The target is a contact-dependent growth inhibition system immunity protein from Kitasatospora herbaricolor, possibly a single domain of it.

Target sequence: MMEYLAASYFHQDYRLESDSPIGNLGRFLENEGAAAGQELLSEIQVILSCDMSESEIREIWIETYRSAYNPGVDGITNRKWMECMAAFLASHLDGL

Starting antibody Fv (residues prefixed H: for heavy and L: for light, numbered sequentially along each chain; target residues are unprefixed): VH: QVQLVESGGGVVQPGRSLRLSCAASGFTFSDRGMHWVRQAPGKGLEWVAVIYSVGGLQYYADSVKGRFTISRDNSKNTLYLQMNSLRAEDTAVYYCARNLYTFGSGGSYLDIWGQGTMVTVSS VL: DIQMTQSPSTLSASVGDRVTITCRASQSLSGPPAWYQQKPGKAPKLLIYKTSTLQSGVPLRFSGSGSGTEFTLTISSLQPDDFATYYCQQFLVTLTFGQGTKVEIK

All structures and binding outcomes here are computed estimates, not measurements.

## Candidate 1

H:L57F enlarged a CDR-H2 leucine that rested against the target's helical L41. It ranked far worse than the starting design. No reliable pose emerged, perhaps because a rigid ring could not fit where the leucine had.

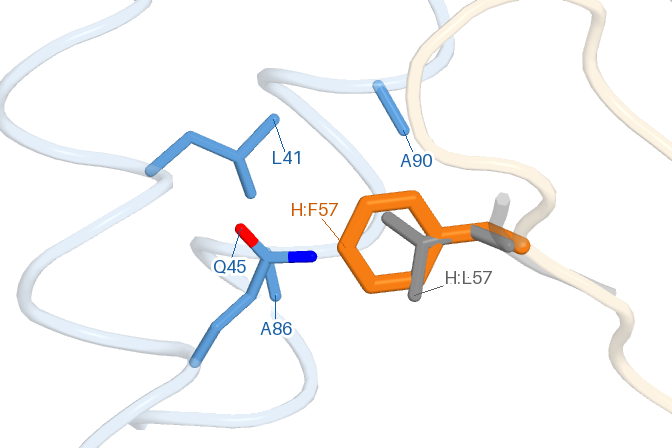
H:L57F near L41, Q45 and A90, with the old side chain gray, the new one orange and target residues blue. These views use one predicted model apiece and draw its polar contacts as dashes; only those that persist from model to model count as bonds in the text.

## Candidate 2

H:F103S + H:S105G changed CDR-H3, where H:F103 lay against L29, G33, A34 and L96, and H:S105 hydrogen-bonded to E30. The pair was predicted to impair binding severely. The complex could not be placed with confidence. Losing the ring's nonpolar surface was a plausible cause, though the edits were not separated.

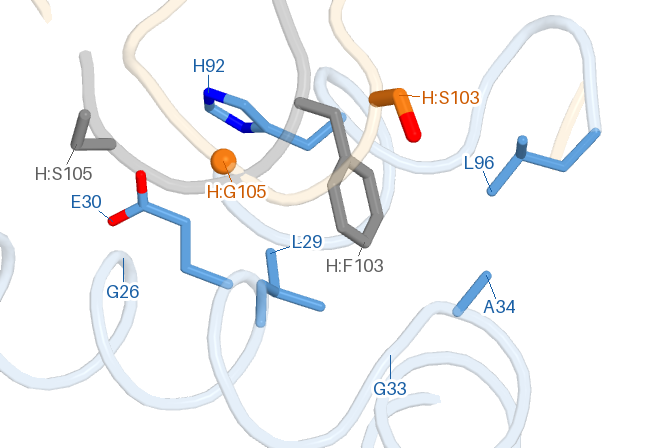
H:F103S + H:S105G beside L29, E30, A34 and L96.

## Candidate 3

H:G33E added a side chain to a CDR-H1 glycine whose backbone hydrogen-bonded to D94. The candidate ranked far worse and gave no dependable pose. Glutamate may have crowded this close approach, besides bringing negative charge near an aspartate.

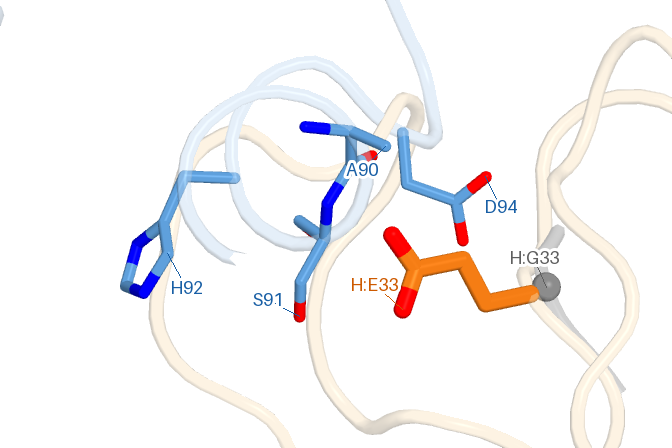
H:G33E laid onto the earlier pose, near S91, H92 and D94.

## Candidate 4

L:V93K replaced a CDR-L3 valine in contact with E83, C84 and A87. This was expected to hurt binding badly. The binding mode became uncertain. Although E83 offered an opposite charge, a long lysine probably suited this helix face less than compact valine.

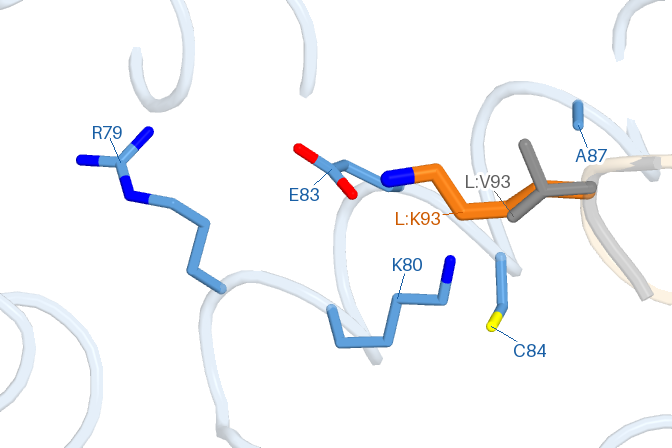
L:V93K laid onto the earlier pose, near K80, E83, C84 and A87.

## Candidate 5

H:G33W returned to the glycine bonded to D94. It too ranked far worse, with no credible pose. Since an acidic and an aromatic replacement both fared badly, lack of room was the simplest explanation.

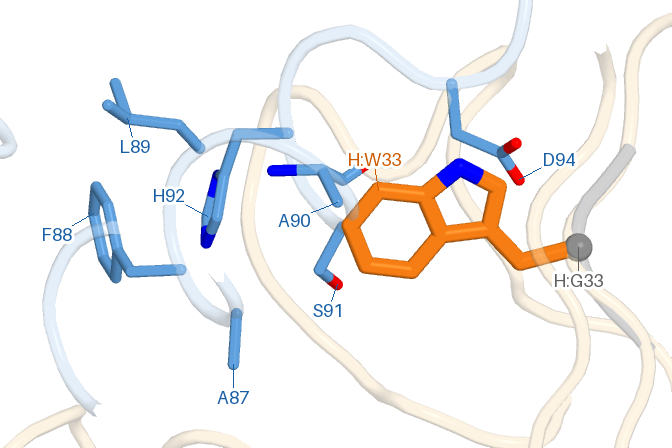
H:G33W laid onto the earlier pose, near A90, S91, H92 and D94.

## Candidate 6

In H:R32Y + H:G104P + H:S108V, the original arginine grazed D94, the glycine backbone hydrogen-bonded to H92, and the serine hydrogen-bonded to S91. The combination ranked worse.

H:Y32 still only grazed D94, H:P104 exchanged the H92 bond for packing against L29 and E30, and H:V108 merely brushed S91. H:N99 also lost its bonds to S91 and D94. Weaker polar anchoring may have been responsible, but no single edit could be blamed.

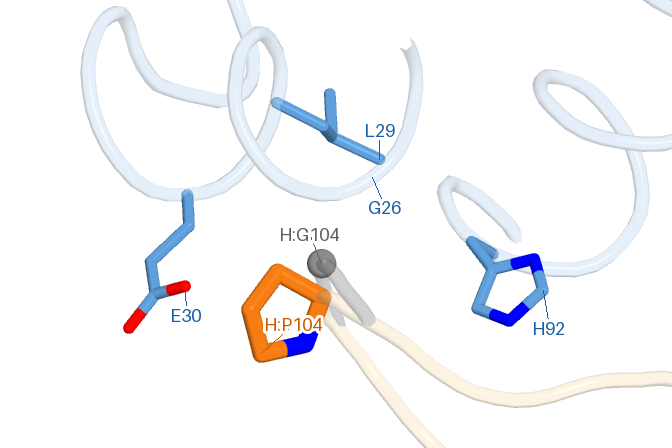
H:G104P beside G26, L29, E30 and H92.

## Candidate 7

L:L29S shortened a CDR-L1 leucine nestled against P21, D74 and I76. Binding was predicted to be greatly impaired. No trustworthy pose remained, suggesting that this largely nonpolar patch needed more than a small polar side chain.

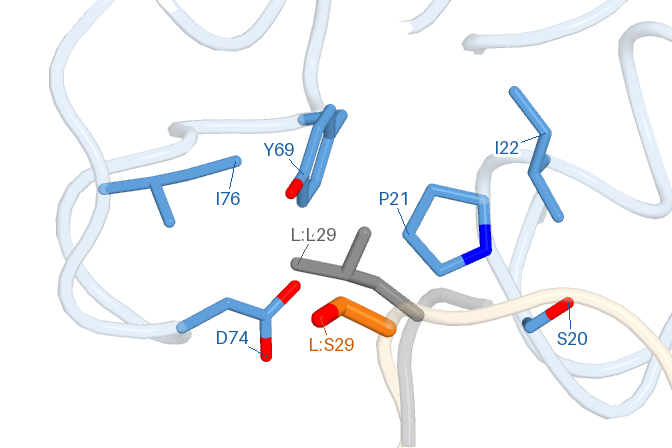
L:L29S near P21, I22, D74 and I76.

## Candidate 8

H:G55R altered a CDR-H2 glycine whose backbone hydrogen-bonded to Q45. It ranked better and became the current lead.

The arginine hydrogen-bonded to Q38, S42, Q45 and the Q38 backbone, and lay along L41 and S42. Its reach and hydrogen-bond donors apparently suited this polar helix face, outweighing the loss of the bond between H:N99 and D94.

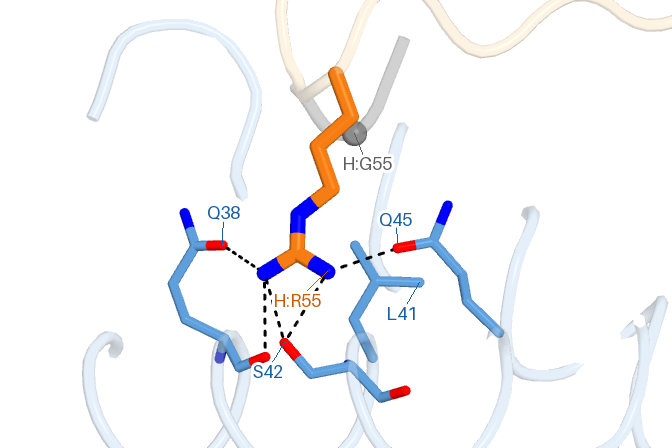
H:G55R with Q38, L41, S42 and Q45.

## Candidate 9

H:Y52Q + H:S53T changed adjacent CDR-H2 residues. The tyrosine covered A90, S91 and D94, while the serine bonded to D94 through backbone and side chain. The pair ranked far below the current lead. Its pose was unresolved, so either the missing ring or crowding by branched threonine could have mattered.

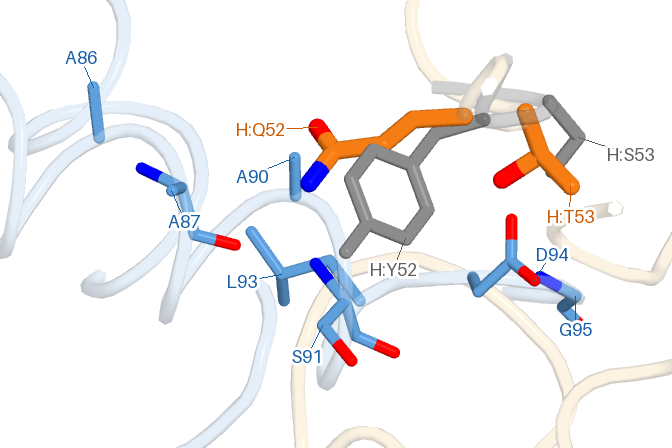
H:Y52Q + H:S53T laid onto the earlier pose, near A90, S91 and D94.

## Candidate 10

H:D31R + H:S108V replaced a CDR-H1 aspartate with a backbone bond to G95 and the CDR-H3 serine bonded to S91. Together they were predicted to improve binding, and both entered the current lead.

H:R31 kept the backbone bond, while H:V108 made only slight contact with S91. H:V54 gained packing against A90 and D94 and a backbone bond to D94, although H:N99 and H:T102 each gave up a hydrogen bond. Reversing a charge near the acidic D94 may have helped, but the contacts did not clearly explain the gain.

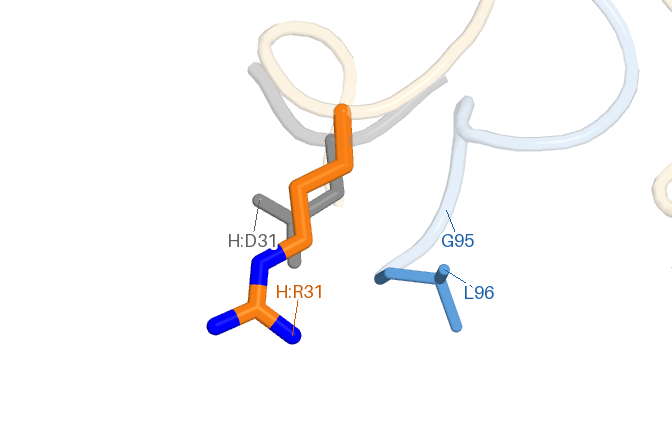
H:D31R beside G95 and L96.

## Candidate 11

H:G104P, now alone, replaced the glycine whose backbone bonded to H92. It ranked far worse than the current lead.

Proline again settled against L29 and E30 without that bond, and H:T102 lost its backbone bond and packing with H92, though it gained a side-chain bond. Proline lacks a backbone NH and restricts loop shape, which probably disturbed the grip on H92. It may likewise have hurt candidate 6.

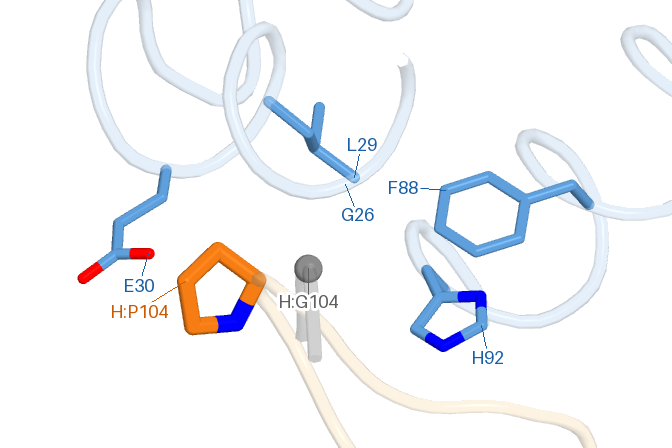
H:G104P near L29, E30, F88 and H92.

## Candidate 12

H:R32Y + H:S105Y + L:L29F introduced aromatic rings into separate loops. Beforehand, H:R32 skimmed D94 and G95, H:S105 skimmed E30 and H92, and L:L29 sat against P21, D74, I76 and W81. The candidate ranked better, and all its edits were carried into the current lead.

H:Y32 remained peripheral. H:Y105 hydrogen-bonded to D19, rested on G23 and R27, and made a backbone bond with G26. L:F29 kept the leucine's partners, added I22, Y69 and C84, and made a backbone bond with I22. Fuller coverage by these latter rings was the likely benefit, though their shares were unknown.

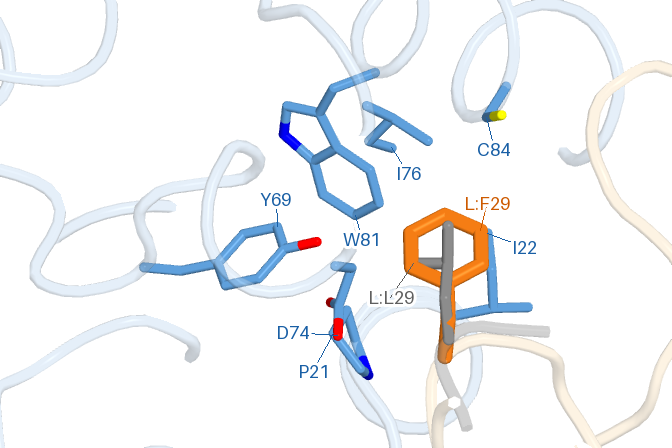
L:L29F among P21, I22, Y69, I76 and W81.

## Candidate 13

H:S53Y + H:T102V + L:G31L replaced a serine backbone-bonded to D94, a threonine backbone-bonded to and packed against H92, and a CDR-L1 glycine lightly touching S20, I22 and G23. The set was expected to hurt binding substantially.

H:Y53 kept its bond and added packing with D94, and L:L31 reached I22 and F88. However, H:V102 hardly met H92, H:G104 lost its H92 bond, and H:R55 let go of its Q38 bonds. The added bulk may have displaced existing anchors.

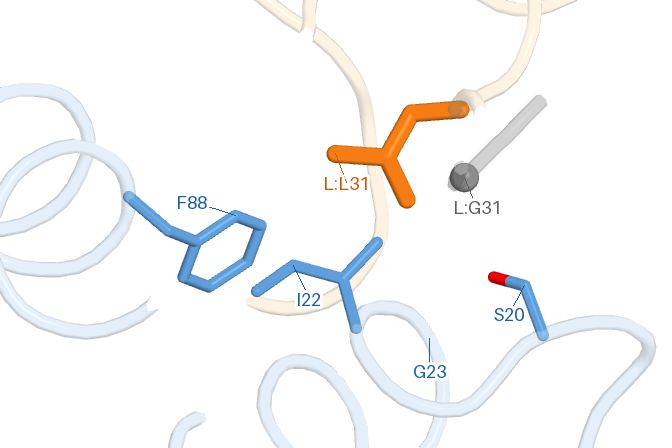
L:G31L near S20, I22, G23 and F88.

## Candidate 14

H:Y52W + H:L57I + L:V93G altered the tyrosine over A90, S91 and D94, the leucine on L41, and the valine against K80, E83 and C84. It ranked far worse. Without a reliable pose, the cause stayed open, as each edit reshaped or removed a packing side chain.

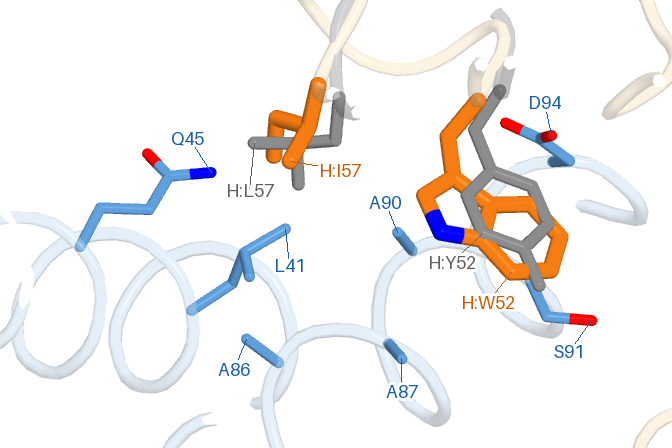
H:Y52W + H:L57I near L41, A90, S91 and D94.

## Candidate 15

L:F29H exchanged the phenylalanine spanning P21, I22, Y69, D74, I76, W81 and C84 for a smaller, more polar ring. This was predicted to impair binding.

Histidine retained only P21, D74 and I76, and the backbone bonds from this position to I22 and from H:Y105 to G26 disappeared. Together with the serine result, this suggested that the patch favored a large hydrophobic side chain.

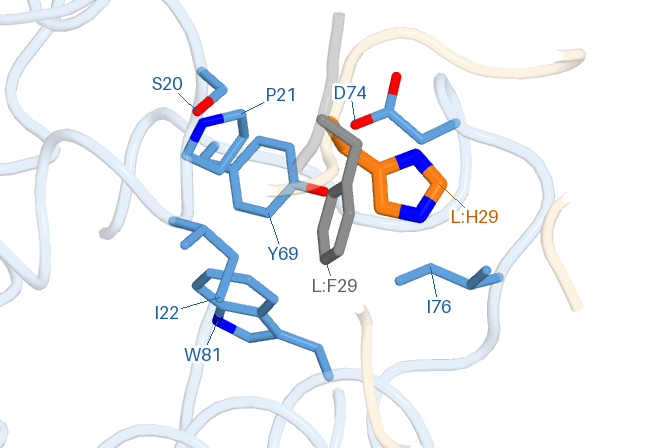
L:F29H near P21, I22, Y69, I76 and W81.

## Candidate 16

H:G104P + L:V93Y changed the glycine bonded to H92 and the valine contacting K80, E83 and C84. The pair ranked far below the current lead.

L:Y93 hydrogen-bonded to K80 and packed against K80 and C84. H:P104 touched E30 instead of bonding to H92, and H:Y105 lost its bonds to D19 and G26. Given candidate 11, proline could have accounted for the drop, leaving the tyrosine's effect uncertain.

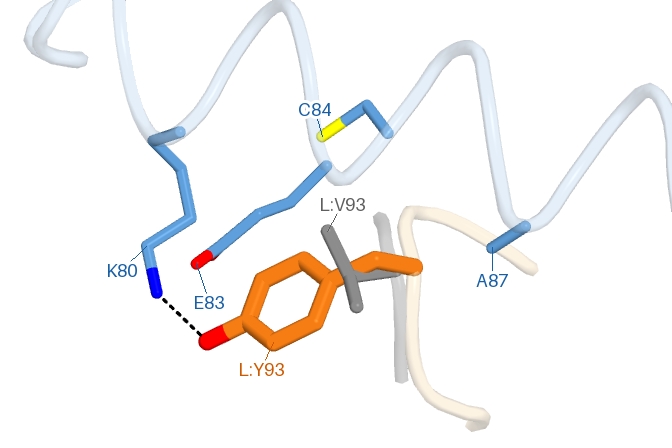
L:V93Y beside K80, E83, C84 and A87.

## Candidate 17

H:Y101H + L:G31K replaced a CDR-H3 tyrosine lying across D94, G95 and L96, and the glycine skirting S20, I22 and G23. A large loss of binding was predicted.

H:H101 kept only D94, L:K31 met I22, and H:R55 lost its bonds to Q38 and S42. New contacts from H:R31 to G95 apparently did not compensate. Reduced coverage of the target's tail or crowding by lysine might have shifted the Fv.

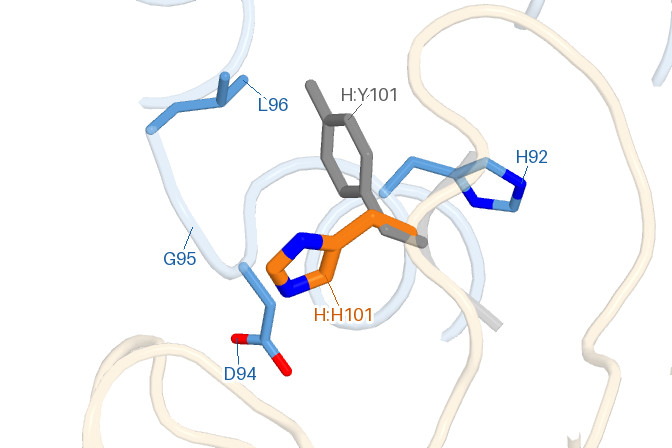
H:Y101H beside H92, D94, G95 and L96.

## Candidate 18

H:G104H + H:G107W put rings on CDR-H3 glycines whose backbones both bonded to H92. The candidate ranked far worse and yielded no convincing pose. The loop probably needed glycine's small size and flexibility to wrap around H92, though neither edit was tried alone.

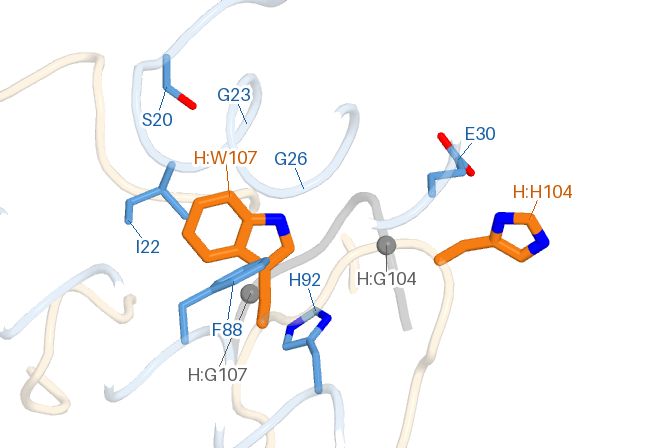
H:G104H + H:G107W laid onto the earlier pose, near G26, E30, F88 and H92.

## Final design

Candidate 12 was the best overall, ranking far better than the start with a confidently predicted interface. It carried H:D31R + H:R32Y + H:G55R + H:S105Y + H:S108V + L:L29F.

Final sequence: VH: QVQLVESGGGVVQPGRSLRLSCAASGFTFSRYGMHWVRQAPGKGLEWVAVIYSVRGLQYYADSVKGRFTISRDNSKNTLYLQMNSLRAEDTAVYYCARNLYTFGYGGVYLDIWGQGTMVTVSS VL: DIQMTQSPSTLSASVGDRVTITCRASQSFSGPPAWYQQKPGKAPKLLIYKTSTLQSGVPLRFSGSGSGTEFTLTISSLQPDDFATYYCQQFLVTLTFGQGTKVEIK

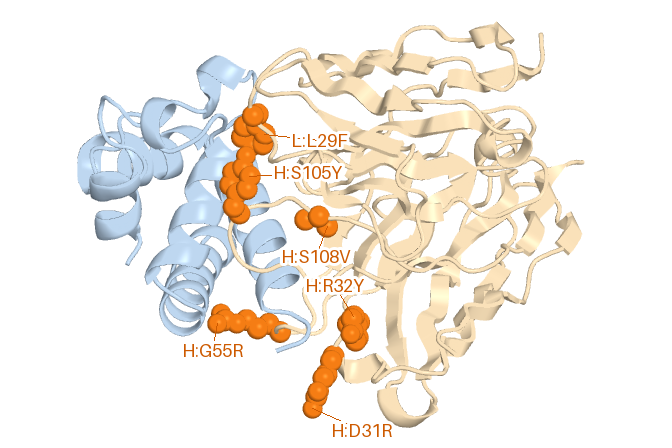
The whole final complex, with the target pale blue, the binder pale orange and side chains that differ from the start as orange spheres.

## What the target wants

The predictions favored a close backbone fit to the target's C-terminal stretch: H:G33, H:S53 and H:V54 at D94, H:R31 at G95, and H:T102, H:G104 and H:G107 at H92. Around this core, they favored keeping aromatic side chains at H:Y52 over A90 and S91, H:Y101 over the tail, and H:F103 against L29 and A34, although these were only changed alongside other edits. Aliphatic H:L57 on L41 and L:V93 by C84 were preferred to the replacements tried.

The clearest predicted gain came from H:R55, a long hydrogen-bond donor reaching Q38, S42 and Q45. The patch around P21, I22, I76 and W81 favored a large hydrophobic residue such as L:F29. H:Y105, reaching D19, G23 and R27, belonged to an improving combination but was never tested alone.

The predictions argued against side chains at H:G33, proline at H:G104, small or polar replacements for L:F29, phenylalanine at H:L57 and lysine at L:V93. Bulk at H:G107 or L:G31 was also suspect, on evidence from combinations only. New contacts were generally not expected to help when they came at the cost of the backbone bonds to H92.